# A nanobody against a Paludibaculum HicB antitoxin

The target is a HicB family antitoxin, or possibly one domain of it, from a type II toxin-antitoxin system of Paludibaculum. The site spans β-strands, their loops and a neighbouring helix.

Target sequence: MADQYIAVVEQGERNLSAYFPDLPGCVATGSDLEELKANLAVALRRHLEAMRAHGEEPPAPGTQFLTVETP

Starting nanobody (VHH): DVQLVESGGGSVQAGGSLRLSCAASGKTSSLKIFGWFRQAPGKEREGVAAGIRNGRLKYYADSVKGRFTVSLDNAENTVYLQMNSLKPEDTALYYCAATELGFISFGALGEDLYWGQGTQVTVSS

In silico complex, binder last:
Amino acid sequence: MADQYIAVVEQGERNLSAYFPDLPGCVATGSDLEELKANLAVALRRHLEAMRAHGEEPPAPGTQFLTVETP
Amino acid sequence: DVQLVESGGGSVQAGGSLRLSCAASGKTSSLKIFGWFRQAPGKEREGVAAGIRNGRLKYYADSVKGRFTVSLDNAENTVYLQMNSLKPEDTALYYCAATELGFISFGALGEDLYWGQGTQVTVSS
């Protein structure tokens, strides 16, 4: 299985966008979450394939979610 | 049928600033992501910055973070690149790019991008 990378999703006026904190230059957008997830998967695969084709090892996933309640 | 035309290139001294513009014309309503790329002599084309239409997300290569700012004017279908604190290593032919796809990967550019002809930026020490 390939590694799992965290994507950070931002809400726009009429769309969603996302990027991978651990994979600079890999970004996506979609009109809803389903479309966004599909585009993220394609972007991720192409990004990782390009890194390996250049002889680069993809960085290990290093991002975690943490939620903190307000006092 | 999309056409991209860059402008604003030129020569400046190190530490100076330039603002690049890219005007899009034709069937521009389907364009989702706009980007700036550059190619220095003897090097491969590399991604510099990208913005998402109607989105808040802006992406920058590490080498330009804090110095370059991308912005989009959807009303005029124009994307800008404000370049501050320029260095000699920023010398390159700068290209505007755009895609109808819902994603971009700087390391895996495909045939799905529209490209401008480029505008030269030269930074002297």

All structures and binding effects here came from computational prediction, not laboratory testing. Numbering is sequential along each chain. Replacements were all in the nanobody, each variant being built on the parent, the best design at the time.

## The strand pairing and the CDR2 loop

The first variant combined N54E, G102S and F103V. Asn54 had grazed the target's Gly12, Glu13 and Asn15. In CDR3, Gly102 had shared a backbone hydrogen bond with target Thr29, while Phe103 lay against Ala28 and the helix residues Asn39, Val42, Ala43 and Arg46. Binding was expected to decrease sharply. No reliable complex emerged, leaving the cause unresolved.

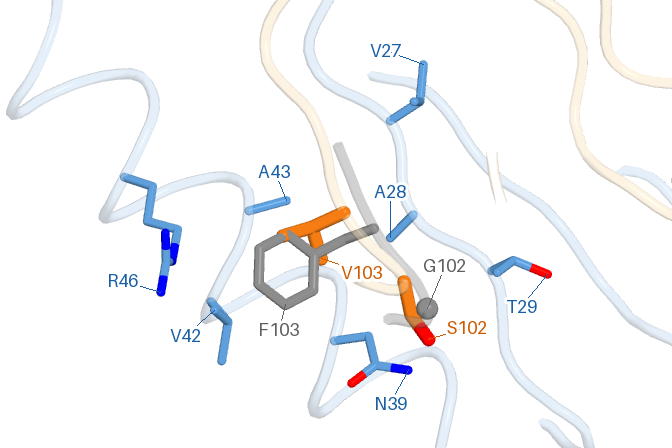
F103V and G102S near target Thr29, Val42 and Arg46, with old side chains gray, new ones orange and target residues blue. Throughout, dashed lines are the polar contacts of just the one model drawn; the description keeps to bonds found in a majority of the models.

K32L, R56F and F103S replaced a salt bridge to target Glu35, a faint contact with Glu10 and Gln11, and the ring against the helix. There was reason to expect weaker binding. Leu32 met target Thr29 and Phe56 met Gly12, but Ser103 reached only Ala28 and Ala43. Lost hydrophobic packing and the missing salt bridge were both plausible causes.

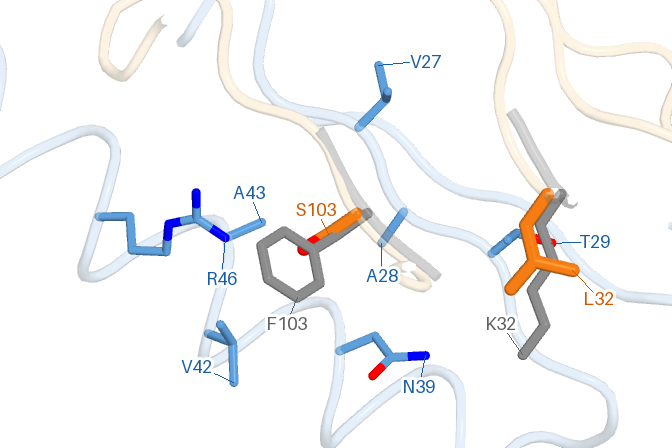
F103S and K32L near target Thr29, Ala28 and Ala43.

N54Y enlarged the CDR2 residue that skimmed the target's Gly12–Asn15 loop. The predicted hold on the target became tighter, making this the new parent. Tyr54 rested against target Glu13 and Arg14 and formed a backbone hydrogen bond with Glu13, suggesting that its ring steadied the meeting of the loops.

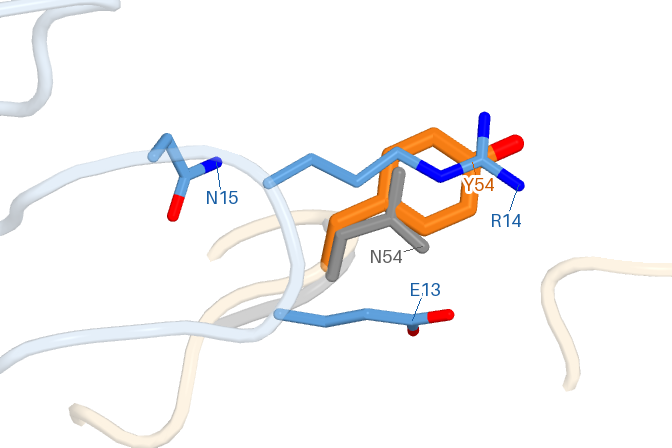
N54Y beside target Glu13, Arg14 and Asn15.

Y54N, F103Y and I104L removed that ring, added a hydroxyl to the ring facing the helix, and changed a residue backbone-bonded to target Val27. Versus the parent, this was probably an equally good binder. Asn54 again only grazed the loop, while Tyr103 and Leu104 kept their predecessors' contacts. The CDR3 replacements may have offset the reversion, though the contacts did not show how.

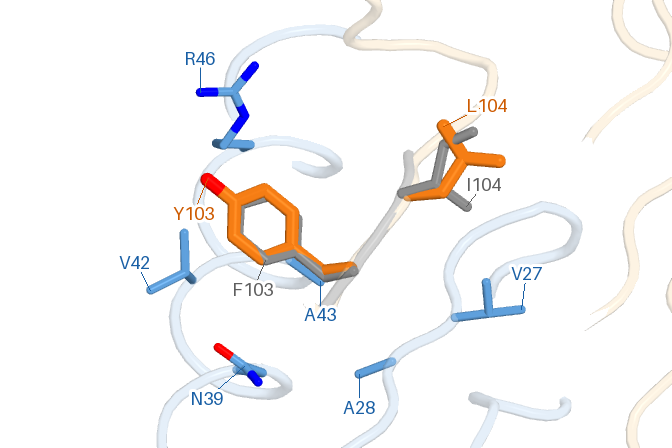
F103Y and I104L near target Val27, Val42 and Arg46.

Y59K and G102F altered a CDR2 tyrosine lying on target Pro24 and Gly25 and the glycine paired with Thr29. The variant showed greatly reduced predicted binding. Lys59 shifted to target Tyr19 and Val27. Phe102 kept the backbone bond and pressed on Thr29 and Asn39, while Phe103 lost Asn39, possibly through crowding.

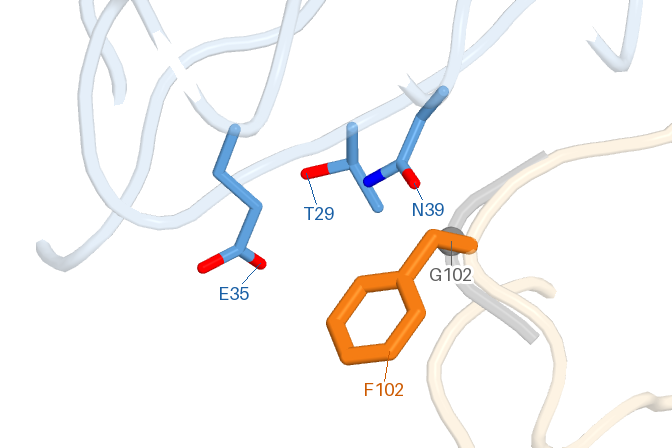
G102F beside target Thr29, Glu35 and Asn39.

Y54F removed the hydroxyl from the ring against target Glu13 and Arg14. The result was likely on par with the parent. Phe54 lay against Arg14 and made backbone bonds to both residues, so the hydroxyl appeared dispensable.

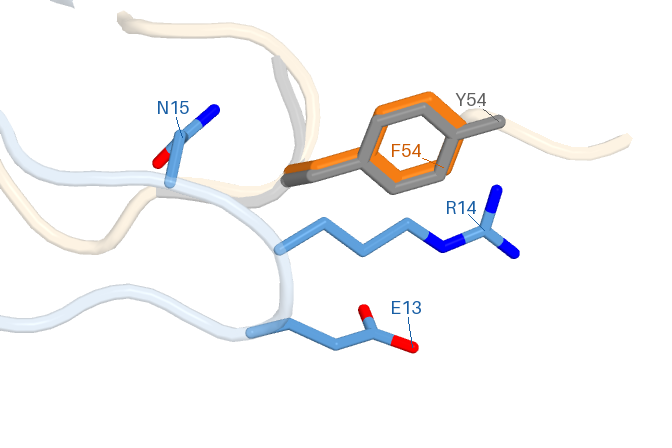
Y54F beside target Glu13 and Arg14.

## CDR3 and the flanks of the site

F106V and D112K changed a residue that covered and backbone-bonded target Gly25, and another that formed a salt bridge with Arg46. Binding was expected to stay level. Val106 preserved the Gly25 contacts, whereas Lys112 found no lasting partner. The salt bridge seemed expendable, perhaps because water competes with exposed ion pairs.

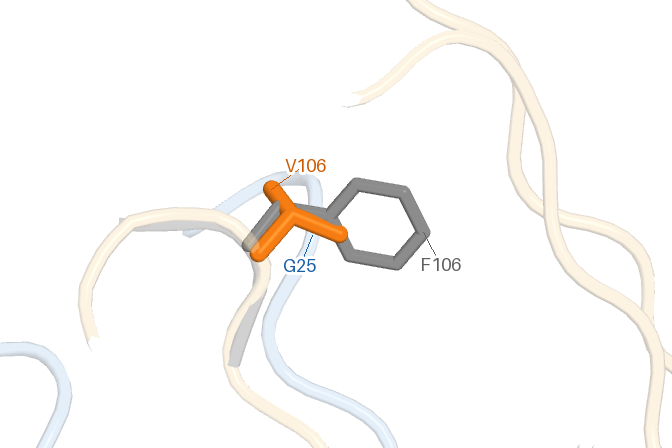
F106V beside target Gly25.

I52Y and G102L enlarged an isoleucine touching target Ser17 and Thr29 and the glycine bonded to Thr29. Much weaker binding was predicted. Tyr52 met Asn15 and Thr29, and Leu102 also pressed on Thr29. The nanobody's Ile33 lost that threonine, and Arg53 and Tyr54 lost their hydrogen bonds to the target loop. Crowding may have displaced CDR2, outweighing a new salt bridge from Arg56 to target Glu10.

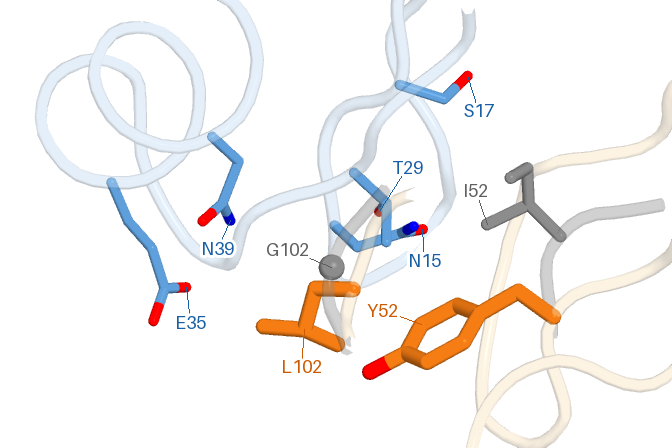
G102L and I52Y near target Asn15, Ser17 and Thr29.

I33Y and L101E replaced a CDR1 contact with target Thr29 and a marginal one with Arg46. The modelled hold was far looser, and the nanobody found no dependable placement. Bulk near Thr29 or the added charge could have been responsible.

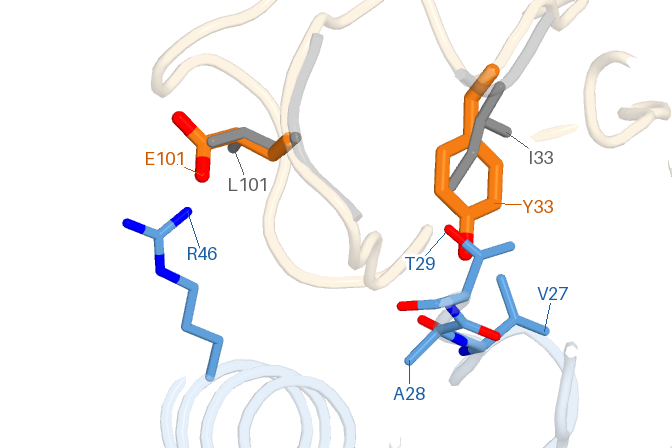
I33Y and L101E near target Thr29 and Arg46.

G55T and S105W changed a glycine brushing target Gly12 and Asn15 and a serine hydrogen-bonded to His47. This was probably a weaker binder than the parent. Thr55 touched target Gly12 and Ser17, and Trp105 spread over Arg46, His47 and Ala50 without the hydrogen bond. The extra surface may not have repaid that loss.

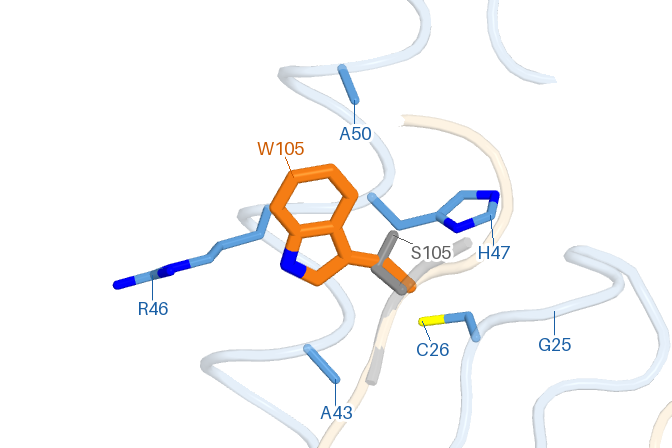
S105W against target Arg46, His47 and Ala50.

E111D shortened a CDR3 side chain with no persistent target contact. Predicted binding was essentially unchanged. Asp111 also stayed clear of the target, consistent with a peripheral role.

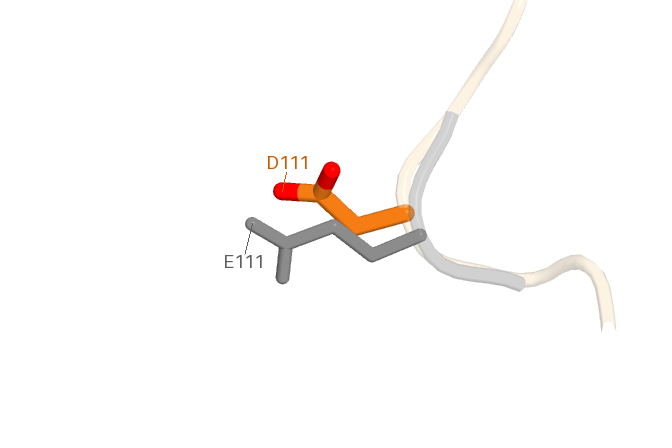
E111D, with no target residue close enough to draw.

L109Y replaced another CDR3 residue without a stable partner. The variant was likely comparable to the parent. Tyr109 only brushed target His54, apparently too little to matter.

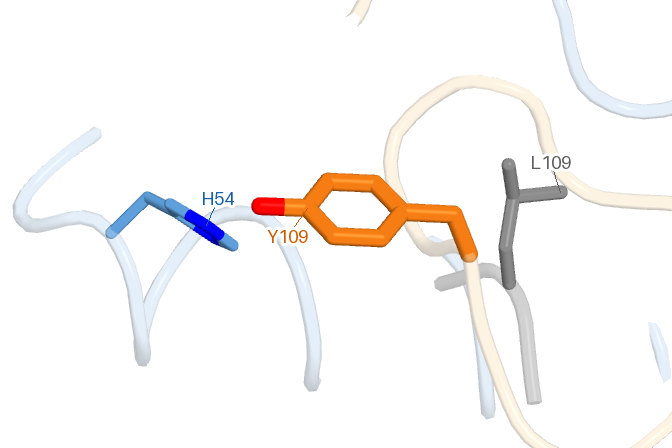
L109Y near target His54.

F106N put a polar amide in place of the ring over target Gly25. Binding was expected to decrease. Asn106 retained both the packing and the backbone bond, so local contacts did not explain the drop. Given the earlier valine result, this position may prefer a nonpolar side chain.

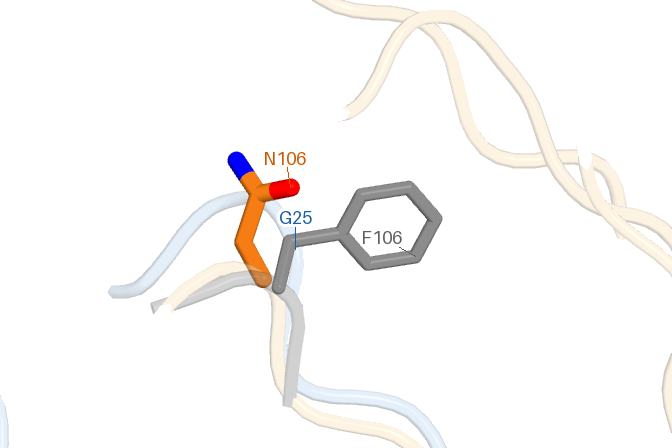
F106N beside target Gly25.

## The sheet face and the helix

L57F and L101Y replaced a CDR2 leucine spanning target Glu10, Ser17, Ala18, Tyr19 and Val27, and the leucine grazing Arg46. There was reason to expect weaker binding. Phe57 lost Ser17 and Ala18, and Tyr101 made no consistent contact. The rigid ring may have fitted the sheet less well.

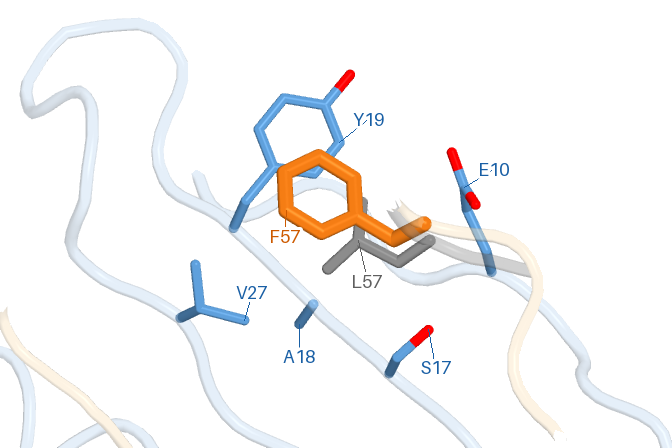
L57F over target Ser17, Tyr19 and Val27.

L57F, Y59W and G102D altered the same sheet contact, the tyrosine on target Pro24 and Gly25, and the glycine paired with Thr29. The predicted hold was much looser. Phe57 again lost Ser17 and Ala18, while Trp59 kept the tyrosine's contacts. Asp102 pressed on Thr29 and Asn39 and brought negative charge near target Glu35, so repulsion may have compounded crowding.

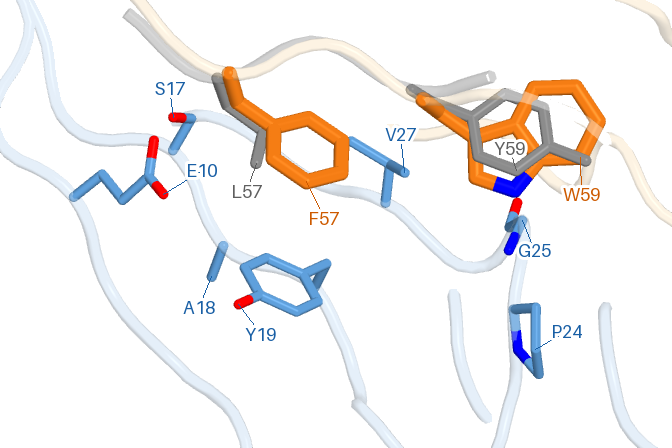
L57F and Y59W near target Tyr19, Pro24, Gly25 and Val27.

G55N, I104M and E111D changed the glycine near target Gly12 and Asn15, the isoleucine paired with Val27, and the peripheral glutamate. This was probably a stronger binder, and all three replacements entered the parent. Asn55 touched Gly12 and hydrogen-bonded to Asn15 and Ser17, Met104 kept the backbone bond, and Asp111 remained free. The amide's bonds offered a plausible explanation, although G55N was not tested alone.

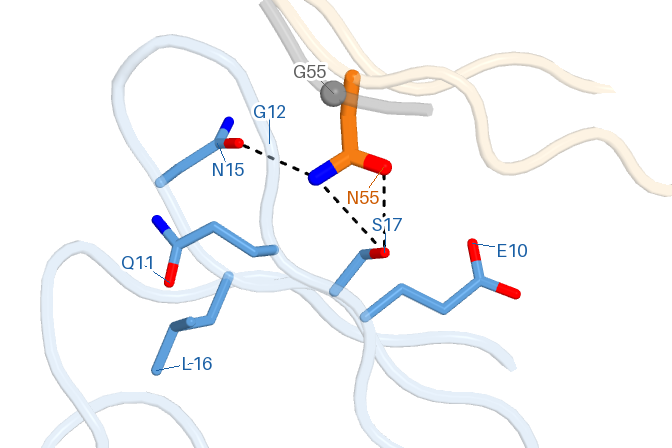
G55N among target Gly12, Asn15 and Ser17.

F103Y and G107Y replaced the ring against target Ala28, Val42, Ala43 and Arg46, and a glycine skimming Ala50 and His54. The variant showed improved predicted binding and became the parent. Tyr103 added a hydrogen bond to Arg46. Tyr107 lay against target His47, Met51 and Glu56, hydrogen-bonding to the last. Either could have helped, since tyrosine offers both a broad packing surface and a polar tip.

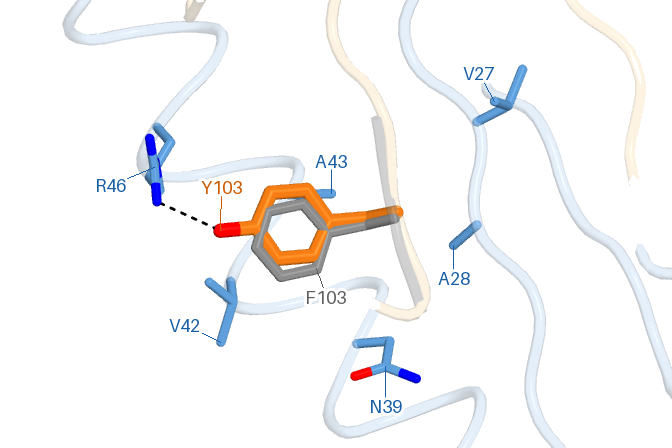
F103Y against target Ala28, Val42, Ala43 and Arg46.

L57G and Y103I removed the leucine on target Ser17, Tyr19 and Val27 and the ring bonded to Arg46. The result was likely on par with the parent, which was retained. Gly57 made only faint contact, but Tyr59 left target Pro24 and Gly25 to hydrogen-bond with Glu10 and Ser17, perhaps compensating. Ile103 still supplied hydrophobic contact with Asn39, Val42 and Ala43.

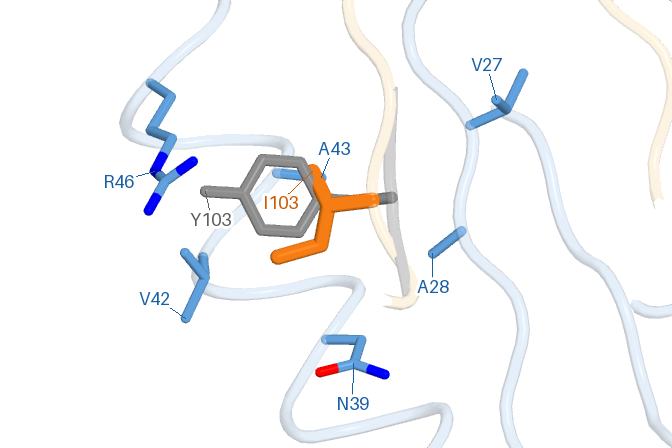
Y103I beside target Asn39, Val42 and Ala43.

## The whole interface

The best design carried N54Y, G55N, F103Y, I104M, G107Y and E111D. It was predicted to bind far better than the starting nanobody, with a confidently modelled interface.

Final sequence: DVQLVESGGGSVQAGGSLRLSCAASGKTSSLKIFGWFRQAPGKEREGVAAGIRYNRLKYYADSVKGRFTVSLDNAENTVYLQMNSLKPEDTALYYCAATELGYMSFYALGDDLYWGQGTQVTVSS

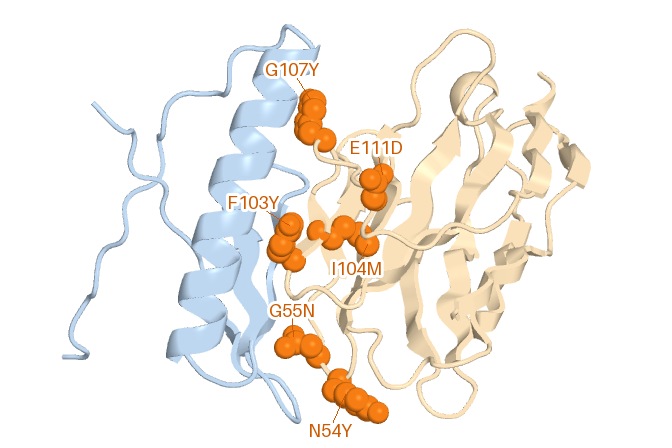
The final complex, with the target pale blue, the nanobody pale orange and side chains differing from the start as orange spheres.

The predictions favored a CDR3 whose positions 102, 104 and 106 paired through the backbone with target Thr29, Val27 and Gly25. Glycine appeared best at 102: every variant replacing it fared far worse, though each carried other changes. Position 103 suited a sizeable hydrophobic or aromatic side chain against the helix, 104 accepted isoleucine, leucine or methionine, and 106 preferred a nonpolar residue. Ser105 and Tyr107 supplied hydrogen bonds to target His47 and Glu56.

In CDR2, the predictions favored an aromatic ring at 54 against target Arg14 and, less certainly, asparagine at 55 bonding to Asn15 and Ser17. Positions 109, 111 and 112 tolerated the changes tried. Features to avoid, mostly inferred from combined replacements, were added bulk around target Thr29, negative charge near Glu35, and the nanobody replacements F103S, L57F, S105W and F106N.